User: The target is a Knr4/Smi1-like domain-containing protein: MNRELYNRINIFFSKEENQIFRGNPVSDEEIDKAQKELHVKFIQDYIDFLKNFGGSYVGVPIYGFNNSEMLSSQTVVDITNEFRENYKQDNRCPIIQESYVISITGSGDPVMVIPSGEILIFYHDSDSQEIYSQSFSELIEKNL

The starting design is a 63-residue minibinder: MTDEEKIEVLIHRTRKARKYLRDMPGSSPSLRAFLRDAIQSSYDELMAIMGGAALGVIEELEQ

Computed backbone of the complex, before any changes:
Amino acid sequence: MNRELYNRINIFFSKEENQIFRGNPVSDEEIDKAQKELHVKFIQDYIDFLKNFGGSYVGVPIYGFNNSEMLSSQTVVDITNEFRENYKQDNRCPIIQESYVISITGSGDPVMVIPSGEILIFYHDSDSQEIYSQSFSELIEKNL
Amino acid sequence: MTDEEKIEVLIHRTRKARKYLRDMPGSSPSLRAFLRDAIQSSYDELMAIMGGAALGVIEELEQ
Repeated sequence: MNRELYNRINIFFSKEENQIFRGNPVSDEEIDKAQKELHVKFIQDYIDFLKNFGGSYVGVPIYGFNNSEMLSSQTVVDITNEFRENYKQDNRCPIIQESYVISITGSGDPVMVIPSGEILIFYHDSDSQEIYSQSFSELIEKNL
Repeated sequence: MTDEEKIEVLIHRTRKARKYLRDMPGSSPSLRAFLRDAIQSSYDELMAIMGGAALGVIEELEQ
């Protein structure tokens, strides 16, 4: 994660009104276990985010581990497995089986990191999909 | 986590979210929308665990 984005996130959480949305740092051990369970490799920017902030709201909810109590207690493993299982039955969004879901829109659409490292959204009402952001850092920058 | 513990977590999160919405009226629209969605999700989970018994709990939380 670049220094400018890291500093912007810290400034965001330095405001009293935003402190409750910060999660707690995630260990390398938890990250390694999650990658094995999901059969994915987390991109470094997401790893850095989790190790500093856990699952947090940063203008957009980012699920991980040790989530802020204002987020659901569901981990990135829980959310990803739930979407993979539900979508497998109807062969919806096949790339999700190789991806991990880091956010959910208010409409219930999964936002995921695909194998390329790009951020993809699947619109469950229309079964369409698009690249939401080119990277995890861009996702945060445009919502922060 | 037992059902009882899940219920306690959902109630606690809802109270905090609702308190924030009352105490911070100038907070951003997107943050407020996130909190309203979180409250509704908590109500849906309470209904799933408790069935009709959740309605009384939800009414109390709405006060």

How does it sit on the target?

Expert: Two helices make the contacts. On the binder's first helix, R13 and K16 lie against target M70. R13 also meets target E69 and hydrogen-bonds to the L71 backbone, while K16 forms a salt bridge with E69. Binder Y20 rests on target E17, I20 and F21, hydrogen-bonding to the E17 backbone.

On the second helix, L31 touches target F21 and Y57, F34 covers target Y57, P61, M70 and L71, and L35 leans on target F21. These structures and all the binding effects are model predictions, so experiments might show something different.

User: What does Y20S/L31I do in the first trial?

Expert: It replaces the tyrosine on target E17, I20 and F21 and the leucine on F21 and Y57. Predicted affinity is lower, so the start remains the parent, the design that further mutations build on. Serine only grazes target I20, and isoleucine keeps F21 but loses Y57. Reduced hydrophobic coverage is a likely cause, though either mutation could be responsible.

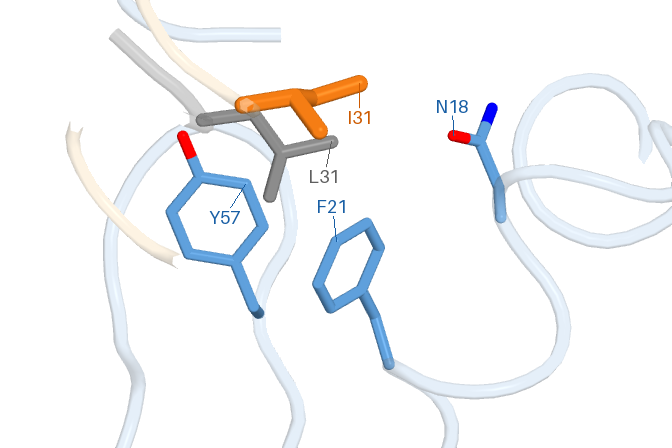
Binder L31I, with the old side chain gray, the new one orange, and target N18, F21 and Y57 blue. Each close-up shows one of several predicted models, with close polar atoms joined by dashes; the text goes by what most predictions agree on, which may be fewer bonds.

User: What about A38T/Q40S on the second helix?

Expert: Binder A38 brushes target M70, and Q40 has no stable contact. The pair comes out ahead in the prediction and becomes the parent. Binder Y20 gains a hydrogen bond to target N18, but neither new side chain adds a contact, so the cause is unclear.

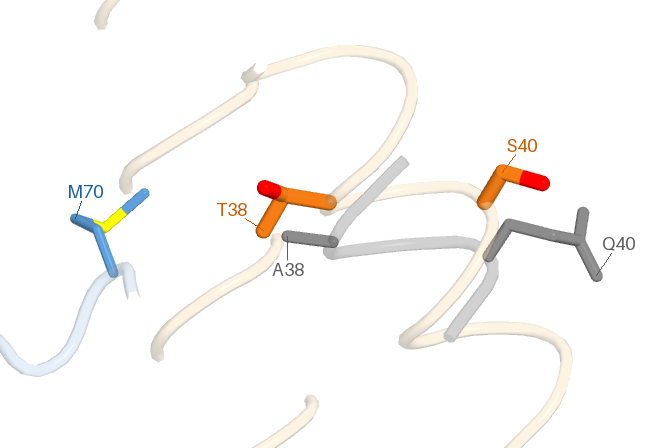
Binder A38T/Q40S with target M70.

User: How does Y20F/L35I fare?

Expert: Both old residues touch target F21, and the tyrosine also meets E17 and bonds to N18. This variant is far inferior by the score, and no reliable pose is predicted. Removing the hydroxyl rules out that hydrogen bond, and isoleucine branches closer to the backbone than leucine; either might spoil the fit.

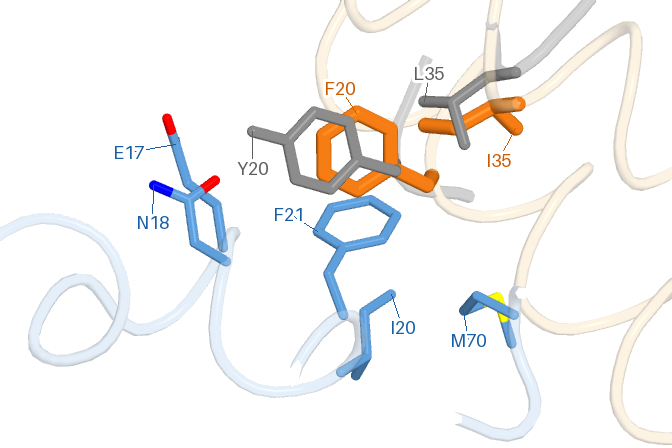
Binder Y20F/L35I with target E17, N18, F21 and M70.

User: And Y20V/F34L?

Expert: This changes the same tyrosine along with binder F34, which rests on target Y57 and P61. Predicted affinity is much lower. The binder cannot be placed with confidence, but trading two rings for smaller side chains plausibly removes too much packing surface.

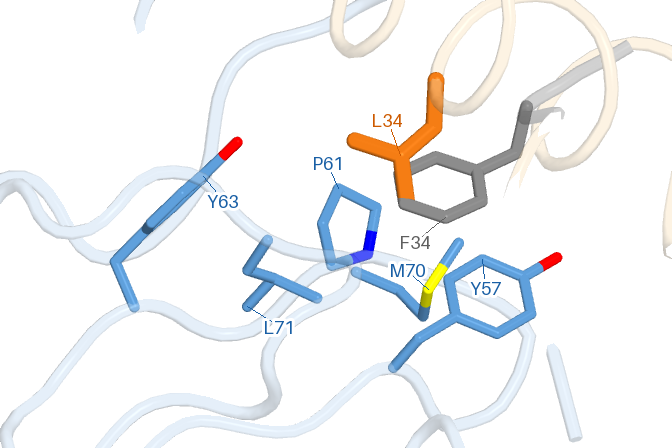
Binder F34L with target Y57, P61, M70 and L71.

User: What happens with D37N/T38F?

Expert: Binder D37 skims target G106, and T38 skims target M70. The pair comes out far behind in the prediction. Asparagine stays near G106 and the new ring presses on M70, while binder R13 loses M70 and Y20 loses its bond to target N18. The bulky ring may gain its contact at its neighbours' expense.

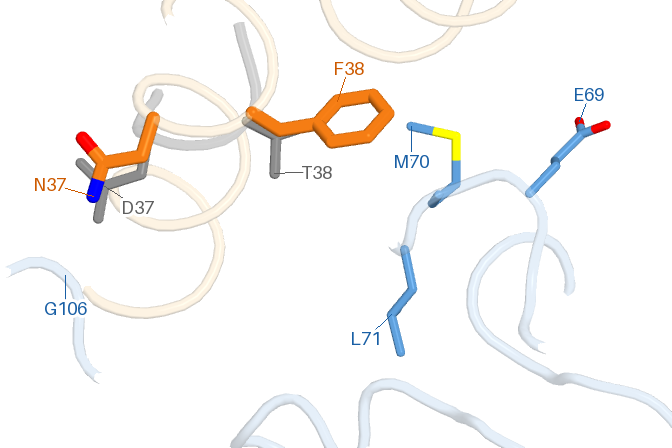
Binder D37N/T38F with target E69, M70, L71 and G106.

User: How about H12Y/S30D?

Expert: Binder H12 lightly touches target E69, and S30 grazes target Y57 and G59. The score is about level, so the parent stays. Tyrosine packs against E69, and aspartate only brushes Y57. Binder K16 loses its salt bridge to E69 but gains packing on target M70, so the changes may offset each other.

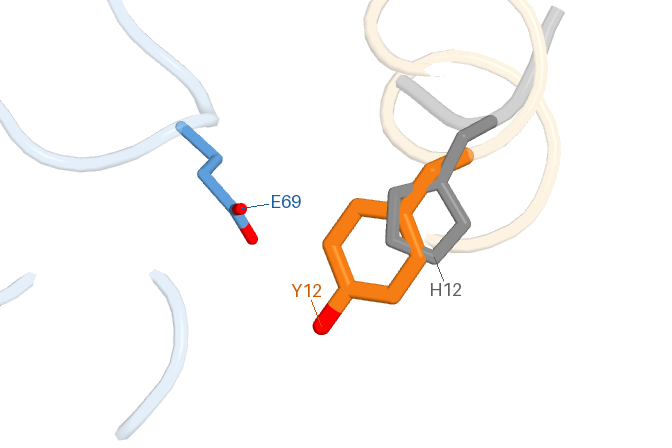
Binder H12Y with target E69.

User: What does F34T do alone?

Expert: It removes the ring lying on target Y57 and P61. The variant is superior by the score and becomes the parent. The pose shifts, and threonine reaches target Y57, P61 and L71. Binder R13 moves from target M70 to E69 and S73, binder K16 picks up M70, and Y20 loses target E17 and N18. The smaller side chain seems to permit a different seating.

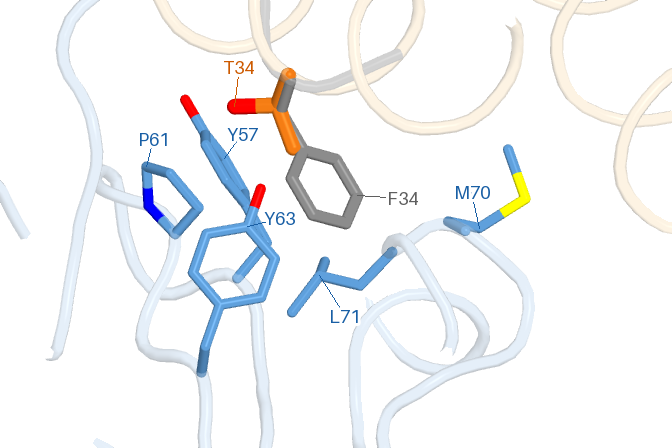
Binder F34T with target Y57, P61 and L71, the old binder laid onto the new pose.

User: And M24Q/T34F?

Expert: Binder M24, in the loop, has no lasting contact, while T34 touches target Y57, P61 and L71. Predicted affinity is higher, and both mutations carry forward. The pose shifts again, with glutamine against target E17 and the restored ring on target F21, Y57, P61 and M70. This design differs from the parent before F34T only by M24Q, which points to the glutamine as the source of the net gain, perhaps by extending the interface into the loop.

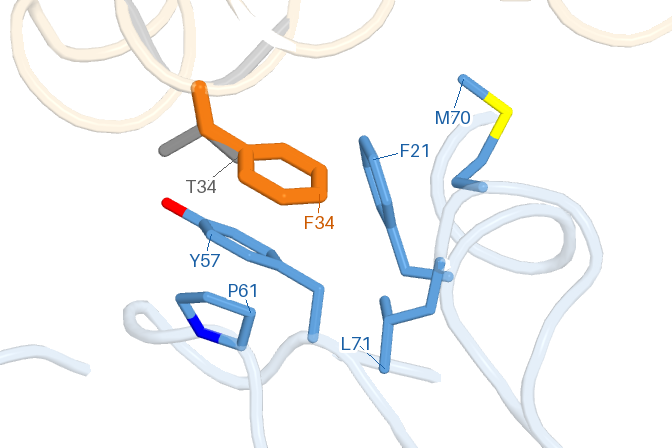
Binder T34F with target F21, Y57, P61 and M70, the old binder laid onto the new pose.

User: What comes of F34Q/L35A?

Expert: It replaces that ring and the adjacent leucine on target F21. By the score, the result is far inferior. Glutamine keeps target F21 and Y57 and hydrogen-bonds to the M70 backbone, while alanine leaves F21 and scarcely reaches M70. New hydrogen bonds apparently cannot make up for lost nonpolar packing.

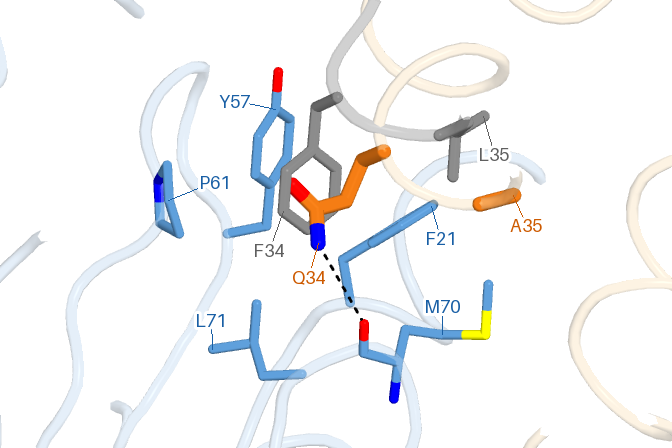
Binder F34Q/L35A with target F21, Y57, P61 and M70.

User: How does Y20V/T38V compare?

Expert: Binder Y20 now covers target E17, I20 and F21 and bonds to N18, while T38 brushes target M70. The variant falls far behind in the prediction. The valines only graze target I20 and M70, respectively. The larger loss of contact makes Y20V the likelier cause.

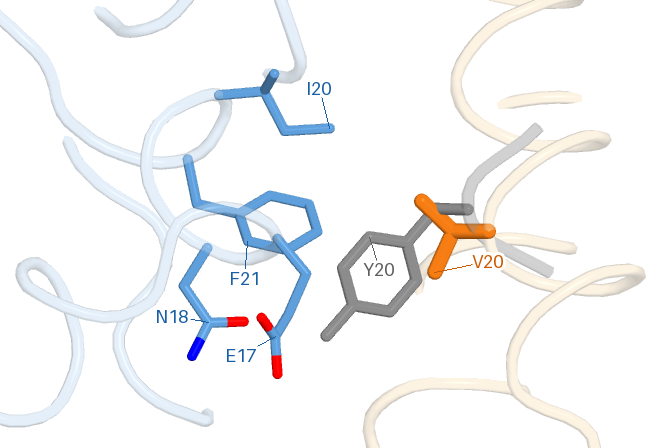
Binder Y20V with target E17, N18, I20 and F21.

User: What about S30P/D37G?

Expert: Binder S30 and D37 make glancing contact with target Y57 and G106, respectively. Predicted affinity is essentially unchanged, and the parent is kept. Proline still skims Y57, glycine has no stable contact, and binder L35 gains target M70. Both mutated positions seem peripheral, which may explain why they tolerate residues that often disturb helices.

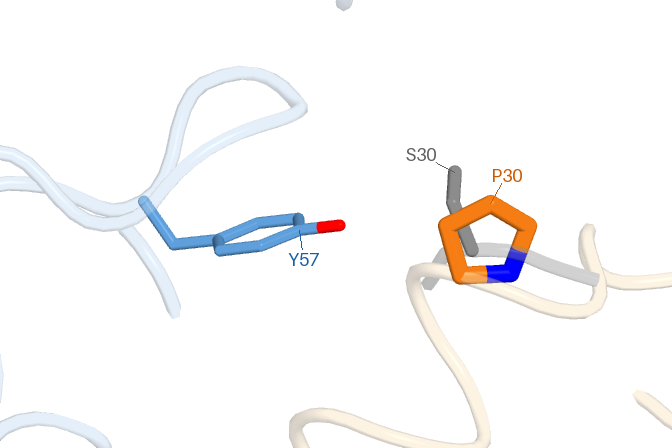
Binder S30P with target Y57.

User: And H12N/L31R?

Expert: Binder H12 has no steady partner in this parent, and L31 lies on target F21 and Y57. The prediction puts this pair ahead, making it the parent. Asparagine stays clear of the target, while arginine keeps F21 and Y57 and adds target F12. Its long chain and flat, charged tip may suit this aromatic cluster, though no trial separates the two mutations. Binder K16 also gains target I20, and L35 and T38 settle against target M70.

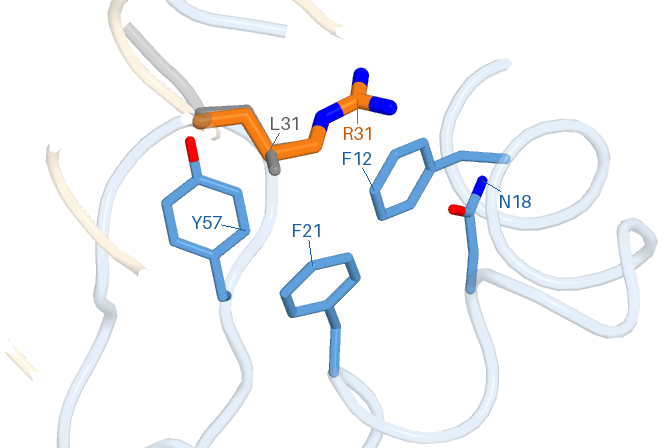
Binder L31R with target F12, N18, F21 and Y57.

User: What does Y20R/D37E do?

Expert: It replaces the tyrosine spanning target E17, N18, I20 and F21 and the aspartate near target G106. Predicted affinity is far lower. The new arginine keeps only I20, and glutamate still just brushes G106. Binder Q24 loses target E17, and R31 exchanges target F12 and F21 for a bond to N18. The tyrosine may therefore help hold its neighbours in place.

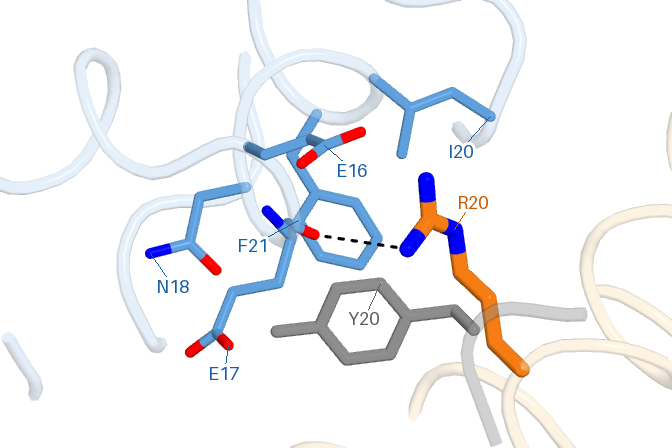
Binder Y20R with target E17, N18, I20 and F21.

User: How does the Y20F/L35A trial go?

Expert: The tyrosine has those same partners, and binder L35 touches target F21 and M70. The variant is much inferior by the score, with no trustworthy pose to inspect. Losing the bond to target N18, the leucine's packing, or both could explain it.

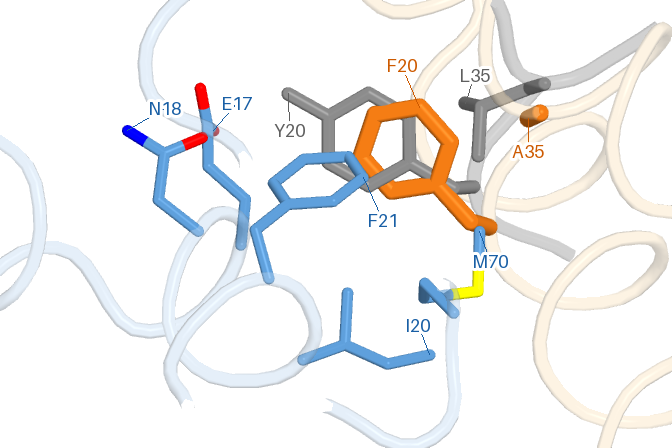
Binder Y20F/L35A with target N18, I20, F21 and M70.

User: What about K16F/L35H?

Expert: Binder K16 lies against target I20 and forms the salt bridge with E69, while L35 spans target F21 and M70. This pair comes out far behind in the prediction, and its placement is uncertain. Removing a charge partner and putting a polar ring against a nonpolar patch are both plausible costs.

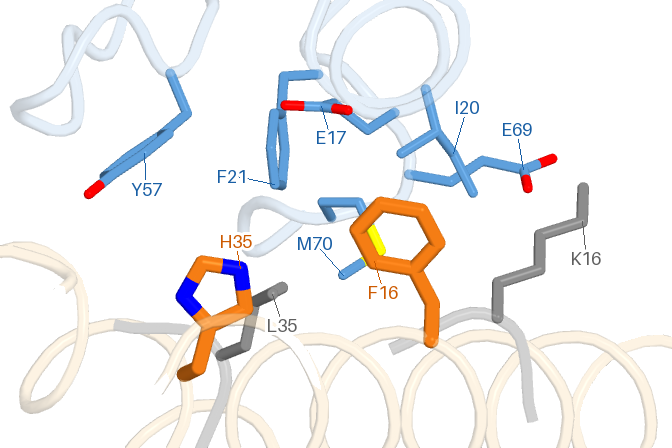
Binder K16F/L35H with target I20, F21, E69 and M70.

User: And Q24N/T38V?

Expert: Binder Q24 rests on target E17, and T38 packs against target M70 and bonds to its backbone. The score is about the same, so the parent stands. Asparagine keeps E17 and valine keeps M70, although binder L35 loses M70. The threonine's hydrogen bond thus looks dispensable, which supports Y20V as the main cost in Y20V/T38V.

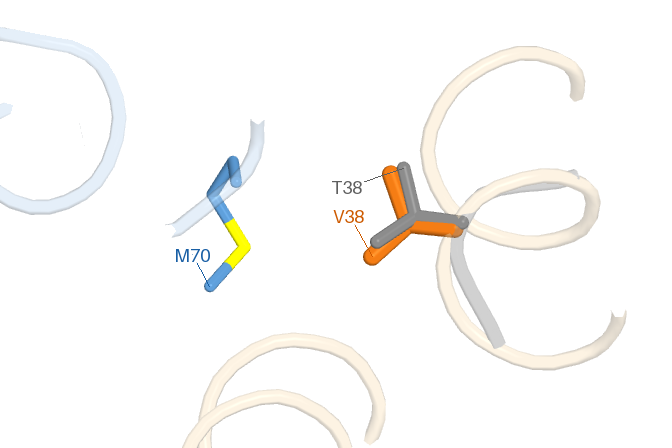
Binder T38V with target M70.

User: Which design is best overall?

Expert: The one carrying H12N/M24Q/L31R/A38T/Q40S, which has a confidently modelled interface and far higher predicted affinity than the start: MTDEEKIEVLINRTRKARKYLRDQPGSSPSRRAFLRDTISSSYDELMAIMGGAALGVIEELEQ

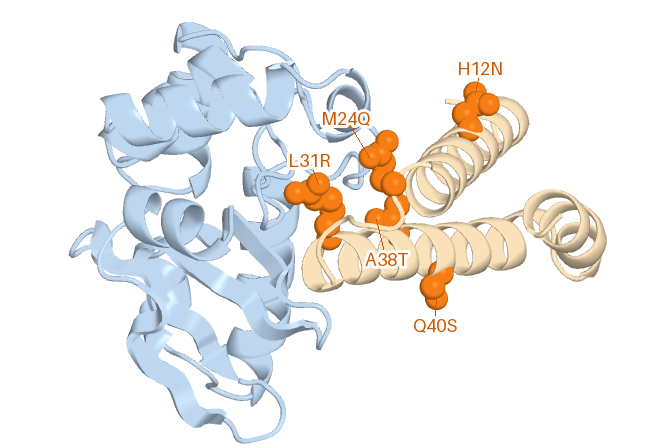
The whole final complex, with the target pale blue, the binder pale orange, and side chains that differ from the start as orange spheres.

User: What does this target want from a binder?

Expert: The predictions favor broad coverage of target F21, Y57 and M70, with polar contacts around the edge. At binder position 20 they favor tyrosine, whose ring packs while its hydroxyl reaches target N18, and at 35 they favor leucine. Every variant replacing either comes out behind, although each also carries a second mutation. Position 34 accepts phenylalanine or, in a shifted pose, threonine.

Around that core, the favored binder has an amide at 24 against target E17, arginine at 31 among the target's aromatic rings, R13 and K16 beside target E69, and a compact threonine or valine at 38. Binder positions 12, 30 and 37 appear more tolerant. The predictions argue against shrinking Y20 or making it charged, making L35 small or polar, and probably against a bulky ring at 38.